# Varying a minibinder against a staphylococcal Panacea domain protein

An exposed isoleucine, one helical turn from a phenylalanine, marks the binding site on the target, a Panacea domain-containing protein from Staphylococcus. Together they form a hydrophobic patch with a largely acidic border.

The target sequence is: MKNDITAISIANYLIIEEYEVNNLYLQKLLYYLQNNYMYKNDGKLLFEDKIQKWKLGPVVPDVYHAFKENGTSNITEPYQQYDIKIDNGSLTIKEKNDELPEDIKEFINFAMIDLIKYDKFELVNRTHKHPEWAKYEKEILNGSKNLEYDYKALYEYFKKYPKKLLVSIDE

The starting design, a 63-residue minibinder, is: SPLAEAIMRSLFARLAASETDAETRQLEKESRQHYAAGELSRDDYREFLEATLRKDREIDAAQ

Predicted complex (target, then binder):
């Protein structure tokens, strides 16, 4: 069954819980939350959204566009998502409930204990050293568009180097 | 540190008095603000978060 959690759902949780994030920082946190989740859950995804390779590191485009009007300022308002269905030629638009399962909220809050100690530019610099970005640096800096992170490659990298996930692995 | 000890005493006393999820969530946000400001250690903040999970179970069981 498909997971109804989107990257925007995770972003909205961070904003509602008053984690102080702007758009740049939010993107790095989503990247680290996804990779920490995969590490702890045998490669299962926290969200299905693709992460792209941008000049300042990983970006989820839907999240970027949802919060673009905030510029570089901290985000204080969640983004209302909608479910859009076409049923027998009829269009239905319904507000999406972004409430996360309790175990997902717990995962986020505990991972964030360590992640919030790193400022957004420190996270950018660290992500530039990950092979999935570093191997494509030339293409990224030359303006190639729509380069996506390979989740299998990320999972295998962080299994080999779990300390690069920046979250303490205490039992 | 004396500041962290005072903050933790206040947070735990208020947590013990909490009767609703809304009260508990507000305390989590306040503890996060203290932690982000460097006023609580990682271990103190983690300890408080774990206490809120136990409190949540107590509130749920009382329903």
């Amino acid at each position: 069954m498909k997971n109804d959690i989107t990257a925007i759902s995770i972003a909205n949780y961070l904003i509602i819980e008053e984690y102080e994030v702007n758009n740049l920082y939010l993107q790095k946190l989503l990247y680290y939350l996804q990779n920490n989740y995969m590490y702890k859950n045998d490669g299962k995804l926290l969200f299905e959204d693709k992460i792209q390779k941008w000049k300042l590191g990983p970006v989820v485009p839907d999240v970027y566009h949802a919060f673009k009007e905030n510029g570089t300022s901290n985000i204080t308002e969640p983004y209302q998502q909608y479910d859009i269905k076409i049923d027998n030629g009829s269009l239905t638009i319904k507000e999406k409930n972004d409430e996360l399962p309790e175990d997902i909220k717990e995962f986020i809050n505990f991972a964030m204990i360590d992640l919030i100690k790193y400022d957004k530019f420190e996270l950018v610099n660290r992500t530039h050293k990950h092979p999935e970005w570093a191997k494509y640096e030339k293409e990224i800096l030359n303006g190639s568009k729509n380069l996506e992170y390979d989740y299998k490659a990320l999972y295998e990298y962080f299994k080999k180097y779990p300390k690069k996930l920046l979250v303490s692995i205490d039992e | 540190s004396p500041l962290a000890e005072a903050i933790m005493r206040s947070l735990f006393a208020r947590l013990a008095a909490s009767e609703t999820d809304a009260e508990t969530r507000q305390l989590e946000k306040e503890s996060r603000q203290h932690y982000a400001a460097g006023e609580l250690s990682r271990d103190d903040y983690r300890e408080f978060l774990e206490a809120t999970l136990r409190k949540d179970r107590e509130i749920d069981a009382a329903q």

Every structure and effect here comes from comparing computed models of the interface, and none is measured.

The binder's third helix lies across the patch, target Ile113 and Phe110, while its second helix reaches from Ile113 to target Glu17, Glu18 and Tyr19. Each candidate adds mutations to the running best, initially the starting design. Mutated residues always belong to the binder, and their contact partners to the target.

Candidate 1 combines Arg32Leu, Tyr35Asp and Tyr45Ile. Arg32 forms a salt bridge with target Glu17 and hydrogen-bonds to Tyr19. Both binder tyrosines rest against Ile113, and Tyr35 also hydrogen-bonds to its backbone. The candidate is predicted to bind far worse. No reliable binding pose emerges, plausibly because polar anchors and aromatic packing disappear together.

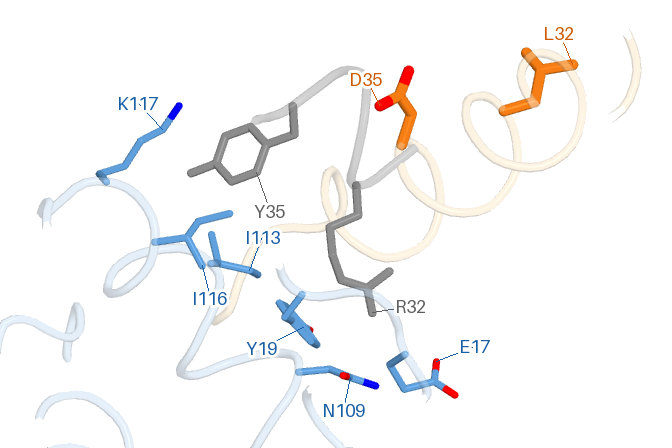
Tyr35Asp and Arg32Leu are overlaid on the earlier pose, with old side chains gray, new ones orange and target residues, including Glu17, Tyr19 and Ile113, blue. Each close-up shows one of several predicted models, with close polar atoms joined by dashes; only those that persist from model to model count as bonds in the text.

Candidate 2 carries Tyr35Pro and Arg42Leu. Tyr35 lies against target Ile113, Ile116 and Lys117, while Arg42 touches Ile113 and pairs with Asp114. The predicted effect is strongly negative, and the binder's placement becomes uncertain. Proline lacks the tyrosine's aromatic ring and hydroxyl, and may also distort the second helix.

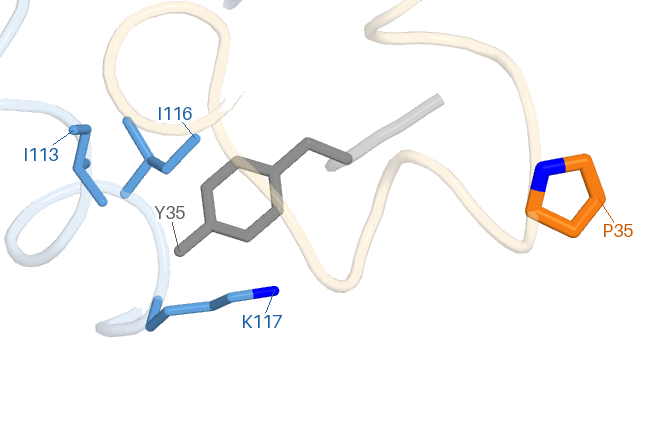
Tyr35Pro is overlaid on the earlier pose beside target Ile113, Ile116 and Lys117.

Candidate 3 introduces Arg32Ala, Leu49Ala and Leu53Tyr. Arg32 engages target Glu17 and Tyr19, Leu49 covers Phe110 and Ile113, and Leu53 meets Glu106 and Phe110. The combination is computed to be highly unfavorable. There is no dependable pose to inspect, but the alanines probably strip contact surface from both interface helices.

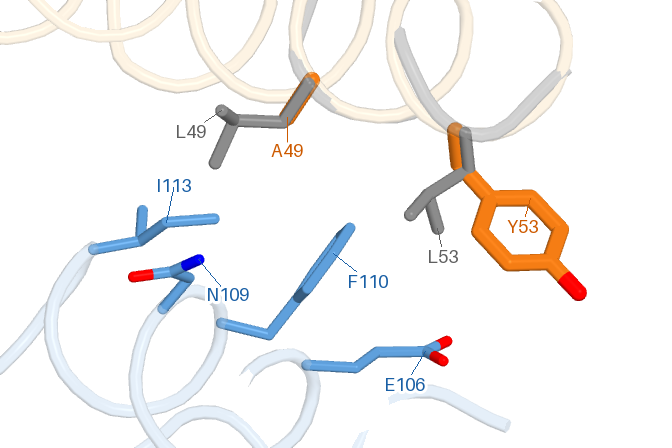
Leu53Tyr and Leu49Ala are overlaid on the earlier pose near target Glu106, Phe110 and Ile113.

Candidate 4 pairs Arg42Lys with Leu53Arg. Arg42 contacts target Ile113 and Asp114, and Leu53 contacts Glu106 and Phe110. It is predicted to bind much worse, with no settled pose. Contacts cannot explain this, since positive charges look reasonable beside both acidic partners.

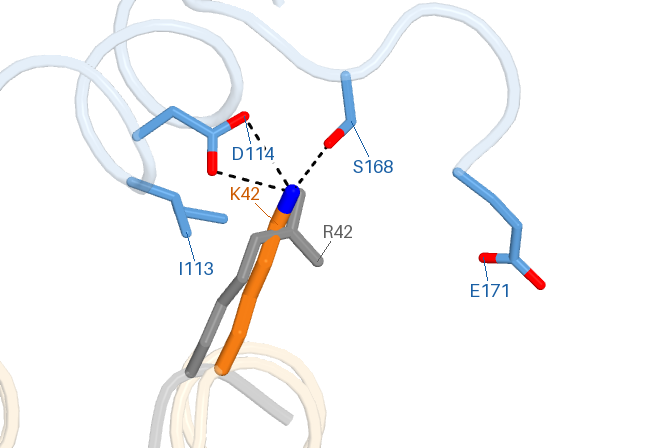
Arg42Lys is shown with target Ile113, Asp114, Ser168 and Glu171.

Candidate 5 makes Glu28Asn, Lys29Met and Tyr35Ala. Glu28 sits near the like-charged target Glu17, Lys29 forms a salt bridge with Glu18, and Tyr35 hydrogen-bonds to the Ile113 backbone. The predicted effect is large and negative, leaving the complex poorly defined. Losing the ring and the salt bridge may outweigh any relief from repulsion.

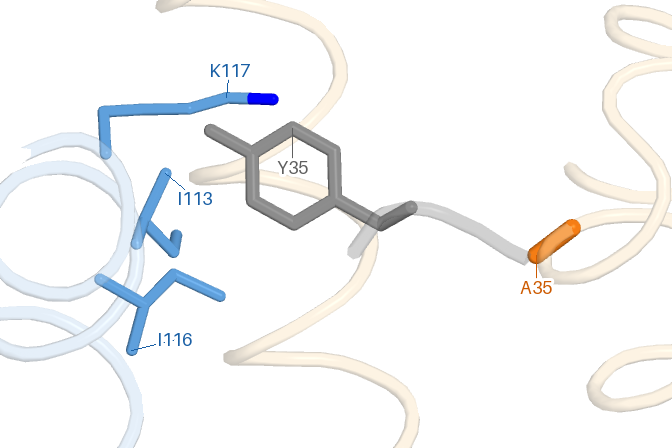
Tyr35Ala is overlaid on the earlier pose near target Ile113, Ile116 and Lys117.

Candidate 6 has Lys29Leu and Leu49Pro. Lys29 leans on target Glu17 and Glu18, and Leu49 on Phe110 and Ile113. These mutations are computed to be very unfavorable, and the binder finds no clear position. Proline cannot donate a backbone hydrogen bond, so it may disrupt the third helix over the patch, while leucine forfeits the Glu18 salt bridge.

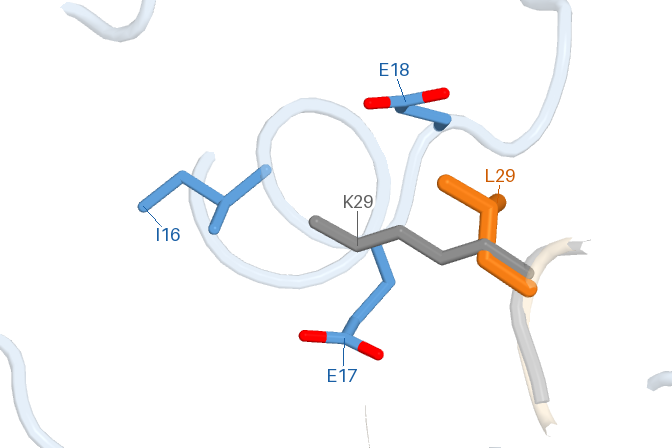
Lys29Leu is overlaid on the earlier pose beside target Ile16, Glu17 and Glu18.

Candidate 7 applies Tyr35Trp, Arg42Tyr and Tyr45Phe to residues that all touch target Ile113. It is predicted to bind far worse. Its new contacts are uncertain, but aromatic character alone seems insufficient. One possibility is that the larger tryptophan cannot reproduce Tyr35's hydrogen bond to the target backbone.

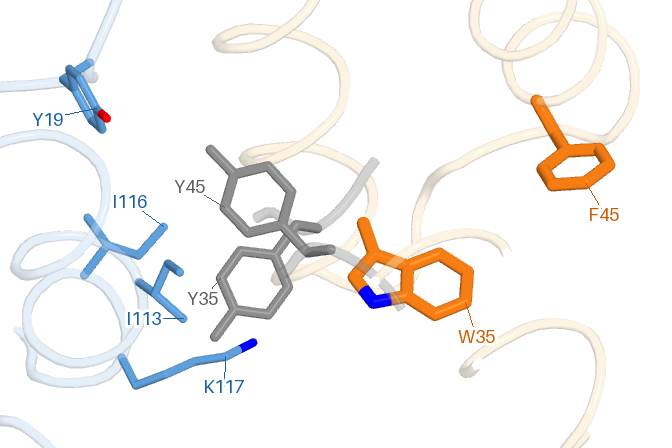
Tyr35Trp and Tyr45Phe are overlaid on the earlier pose with target Tyr19, Ile113, Ile116 and Lys117.

Candidate 8 brings together Arg32Phe, Tyr35Glu and Glu50Ile. Arg32 pairs with target Glu17, Tyr35 spans Ile113, Ile116 and Lys117, and Glu50 rests on Phe110. The predicted effect is sharply negative, with no trustworthy pose. As in candidate 1, removing Arg32 and Tyr35 together may leave the second helix poorly anchored.

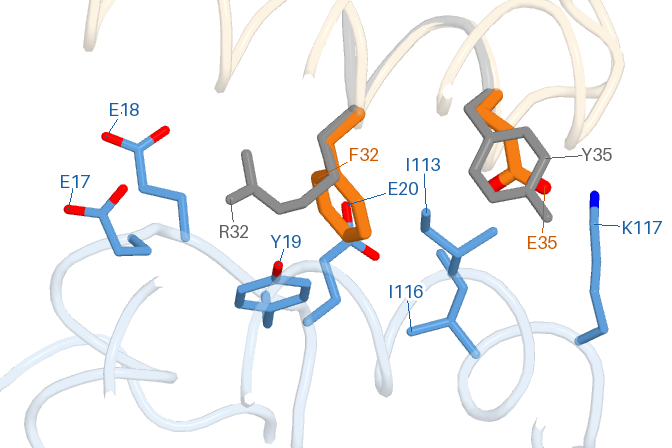
Arg32Phe and Tyr35Glu are overlaid on the earlier pose near target Glu17, Tyr19, Ile113 and Lys117.

Candidate 9 carries Ala36Leu and Leu53Ala. Ala36 has no consistent target contact, while Leu53 touches Glu106 and Phe110. The candidate is predicted to bind far better and becomes the running best. Leu36 now reaches target Ile116, and Ala53 touches only Glu106. Binder Arg57 gains a salt bridge with Glu106, although binder Asp56 and Asp60 approach the like-charged Glu102. Added hydrophobic contact and a closer fit of the third helix could both contribute.

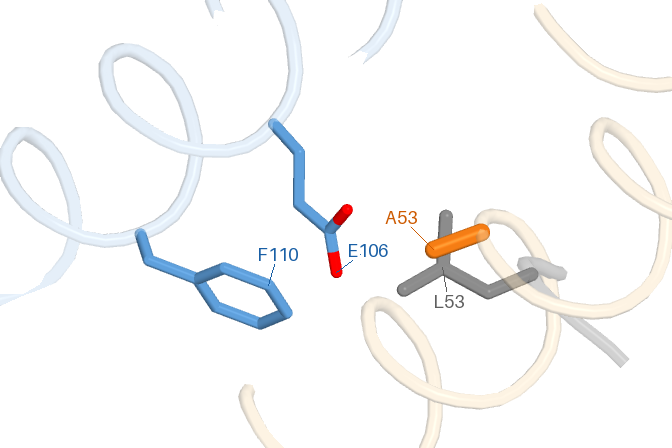
Leu53Ala is shown with target Glu106 and Phe110.

Candidate 10 adds Glu28Arg and Ala53Lys. Glu28 lies close to target Glu17, and Ala53 against Glu106. The pair is computed to be favorable, and both mutations join the running best. Arg28 forms a salt bridge with Glu17, and Lys53 keeps the Glu106 contact. Binder Arg25 settles against Ile16 and Glu17, and binder Arg32 hydrogen-bonds to the Glu18 backbone, while binder Leu49 and Glu50 leave Phe110. Turning repulsion into attraction at position 28 is a likely reason, though it is not tested alone.

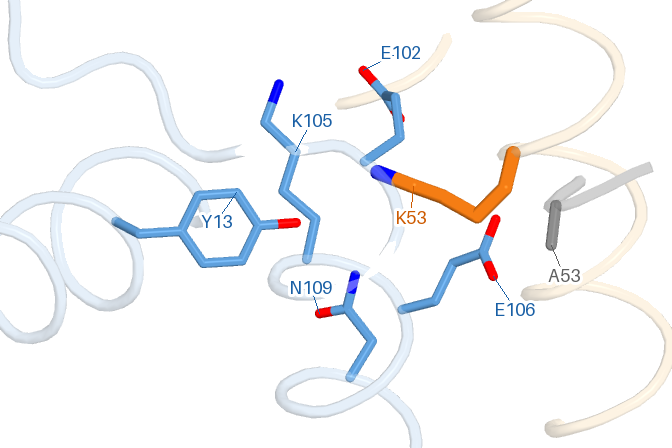
Ala53Lys is shown among target Tyr13, Glu102, Lys105, Glu106 and Asn109.

Candidate 11 introduces Arg28Leu, Tyr45Met and Arg46Lys. Arg28 pairs with target Glu17, Tyr45 touches Ile113, and Arg46 lies along Phe110, Ile113 and Glu171. It is predicted to bind much worse and cannot be placed reliably. Leucine cannot keep the salt bridge, and the other replacements may cover the patch less well.

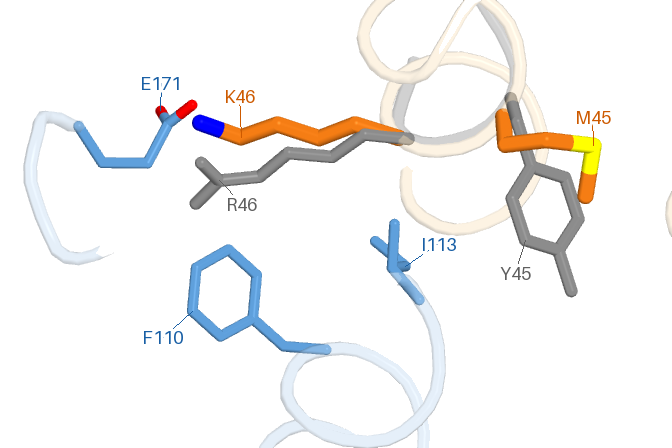
Arg46Lys and Tyr45Met are overlaid on the earlier pose beside target Phe110, Ile113 and Glu171.

Candidate 12 combines Arg32Asn, Arg42Leu and Tyr45Met. Arg32 hydrogen-bonds to the backbone of target Glu17 and Glu18 and touches Tyr19 and Ile116. Arg42 and Tyr45 meet Ile113, with Arg42 also bridging to Asp114. The predicted effect is strongly negative, and the pose is unresolved. Asparagine is probably too short to replace Arg32, and packing around Ile113 may suffer too.

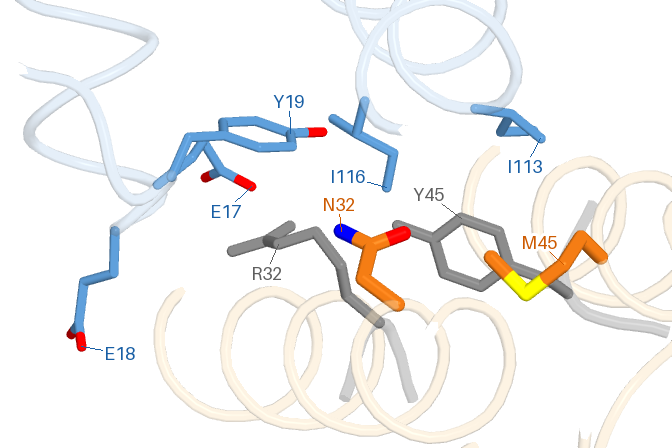
Arg32Asn and Tyr45Met are shown with target Glu17, Glu18, Tyr19, Ile113 and Ile116.

Candidate 13 makes Tyr35Glu and Lys53Leu. Tyr35 contacts target Ile113, Ile116 and Lys117, and Lys53 contacts Glu106. The result is computed to be highly unfavorable. Glu35 still touches Ile113 and forms a salt bridge with Lys117, but loses Ile116 and the backbone hydrogen bond. Leu53 spreads over Glu102, Lys105 and Glu106. Elsewhere, binder Arg32 loses Glu18 and Ile116, and binder Arg46 leaves Ile113. The new contacts apparently fail to compensate for this rearrangement.

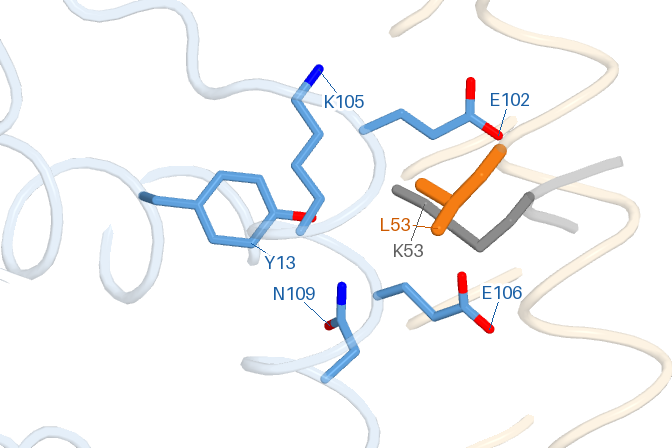
Lys53Leu is shown near target Glu102, Lys105 and Glu106.

Candidate 14 pairs Tyr35Glu with Arg46Tyr. Tyr35 hydrogen-bonds to the target backbone at Ile113, and Arg46 contacts Phe110, Ile113 and Glu171. It is predicted to bind far worse, without a well-defined pose. Every candidate that replaces Tyr35 fares badly, which suggests that the tyrosine matters, although other mutations always accompany its loss.

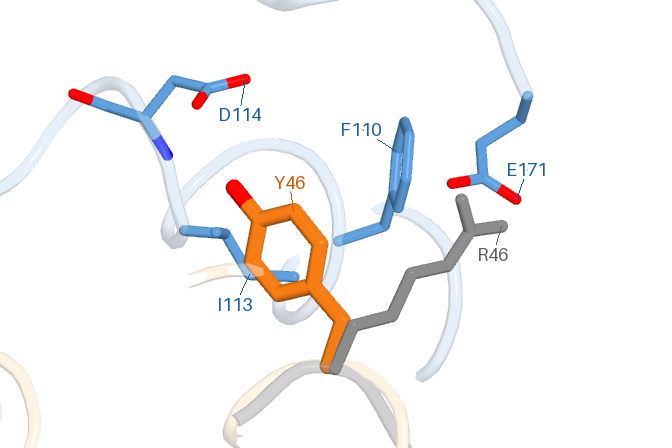
Arg46Tyr is overlaid on the earlier pose with target Phe110, Ile113, Asp114 and Glu171.

Candidate 15 has Ser10Asp, Lys53Ala and Asp60Lys. Ser10, in the first helix, makes no lasting target contact, Lys53 touches Glu106, and Asp60 sits near Glu102. The predicted effect is positive, and all three mutations enter the running best. Asp10 stays off the interface, Ala53 retains Glu106, and Lys60 only grazes Glu99 and Glu102. Binder Leu49 and Glu50 regain Phe110, and Leu49 adds Asn109, though binder Tyr35 slips off Ile116. Reduced repulsion and a smaller residue at position 53 may let the third helix settle onto the patch.

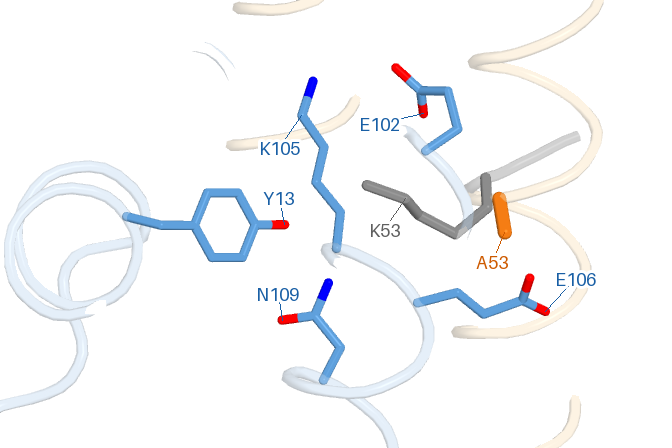
Lys53Ala is shown beside target Glu102, Lys105, Glu106 and Asn109.

Candidate 16 introduces Tyr45Val and Ala53Ile, at residues that touch target Ile113 and Glu106, respectively. It is predicted to bind worse. Both replacements keep those partners, but binder Arg57 loses its salt bridge with Glu106. Valine and isoleucine branch close to the backbone and suit helices less well than alanine does, so their shapes might alter how the third helix sits.

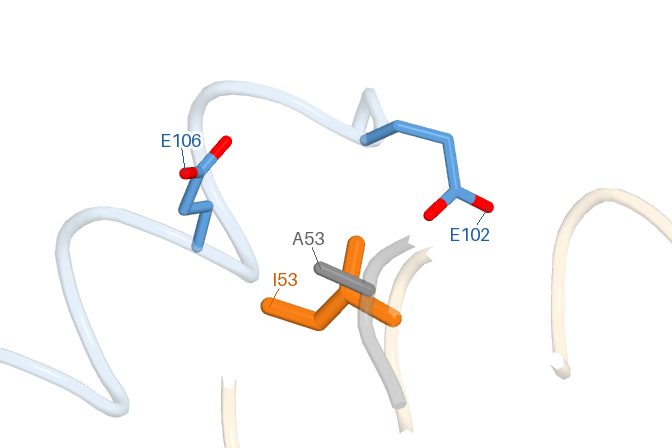
Ala53Ile is shown with target Glu102 and Glu106.

Candidate 17 reverses charges with Arg42Glu and Glu50Arg. Arg42 touches target Ile113 and pairs with Asp114, while Glu50 rests on Phe110. The predicted effect is about neutral, so the running best stands. Both replacements keep their hydrophobic partners, and Glu42 finds a salt bridge with Lys117 that may offset its closeness to Asp114. Packing seems to matter more than charge at these positions.

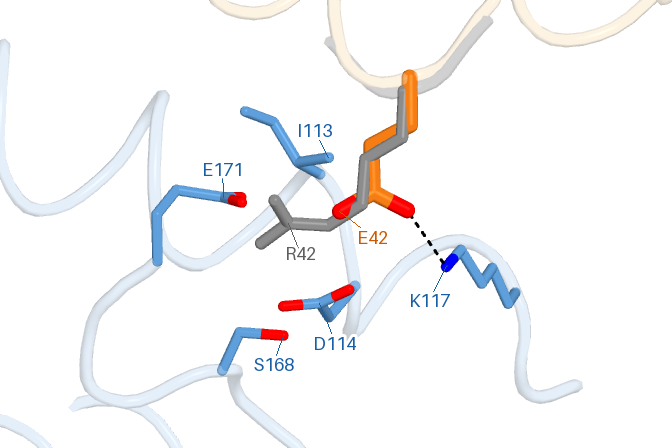
Arg42Glu is shown near target Ile113, Asp114 and Lys117.

Candidate 18 carries Arg25Asn and Arg32Leu. Arg25 lies against target Ile16 and pairs with Glu17, while Arg32 bonds to the Glu17 and Glu18 backbone and touches Tyr19 and Ile116. The change is computed to be unfavorable. Asn25 has no regular partner, and Leu32 keeps only Tyr19. This acidic edge probably rewards arginine's combination of reach, charge and hydrogen-bond donors.

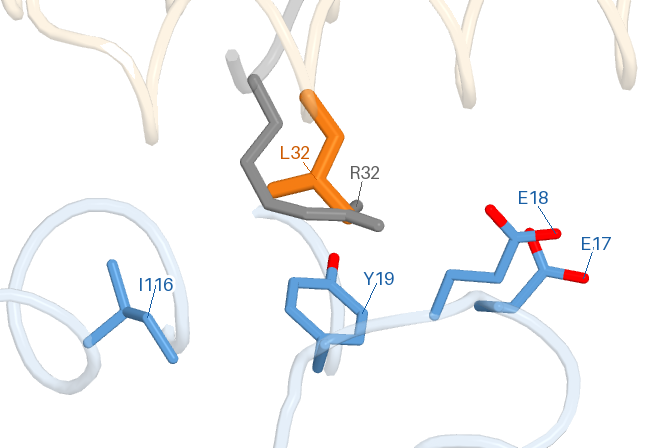
Arg32Leu is shown with target Glu17, Glu18, Tyr19 and Ile116.

Candidate 19 combines Lys29Ala and Arg42Tyr, replacing residues that form salt bridges with target Glu18 and Asp114, respectively. It is predicted to bind about as well as the running best, which stays unchanged. Ala29 still touches Glu18, Tyr42 rests on Ile113, and binder Tyr35 regains Ile116. The lost salt bridges may contribute little, as is common where water competes, or the packing may compensate.

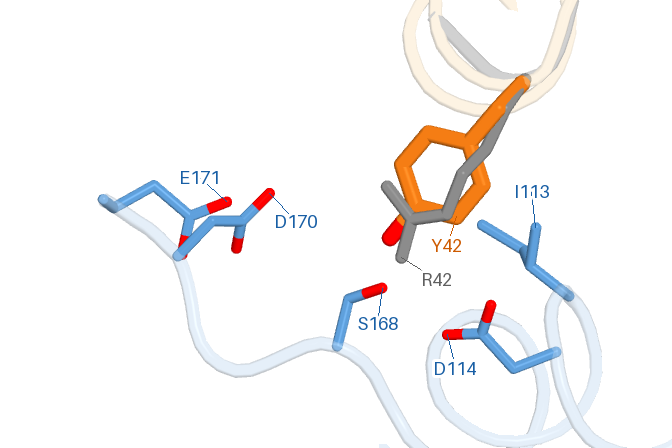
Arg42Tyr is shown beside target Ile113, Asp114 and Glu171.

The best design overall is candidate 15, which is predicted to bind far better than the starting design. It carries Ser10Asp, Glu28Arg, Ala36Leu, Leu53Ala and Asp60Lys.

Its sequence is: SPLAEAIMRDLFARLAASETDAETRQLRKESRQHYLAGELSRDDYREFLEATARKDREIKAAQ

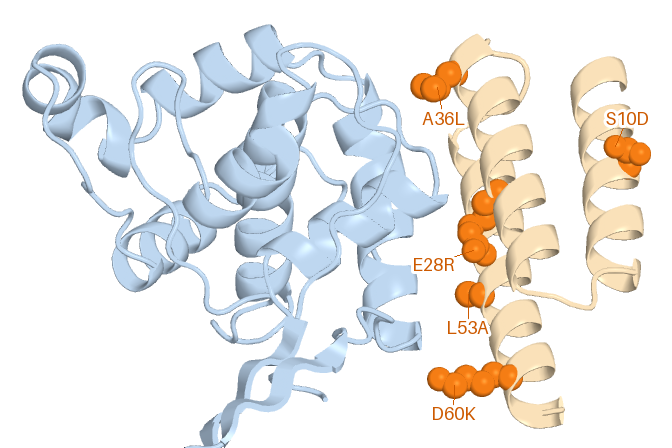
The final complex has the target in pale blue, the binder in pale orange, and side chains that differ from the start as orange spheres.

The predictions favor a binder that covers target Phe110, Ile113 and Ile116 with nonpolar surface. On the binder's second helix, this means tyrosine at position 35, offering a ring and a hydrogen bond to the target backbone, with leucine at 36. On the third helix, Tyr45, Arg46 and Leu49 cover the patch. Alanine is the best-supported choice at position 53, although lysine is accommodated.

Along the acidic border, the predictions favor long, positive side chains: binder arginines at 25, 28 and 32 around target Glu17 and Glu18, and at 57 opposite target Glu106. Binder positions 29, 42 and 50 appear more permissive, at least in the improved design.

The predictions argue against replacing Tyr35 or Arg32, putting proline in the interface helices, or leaving acidic residues at binder positions 28 and 60, where they face target glutamates. Because every candidate changes several residues at once, each of these preferences remains an inference.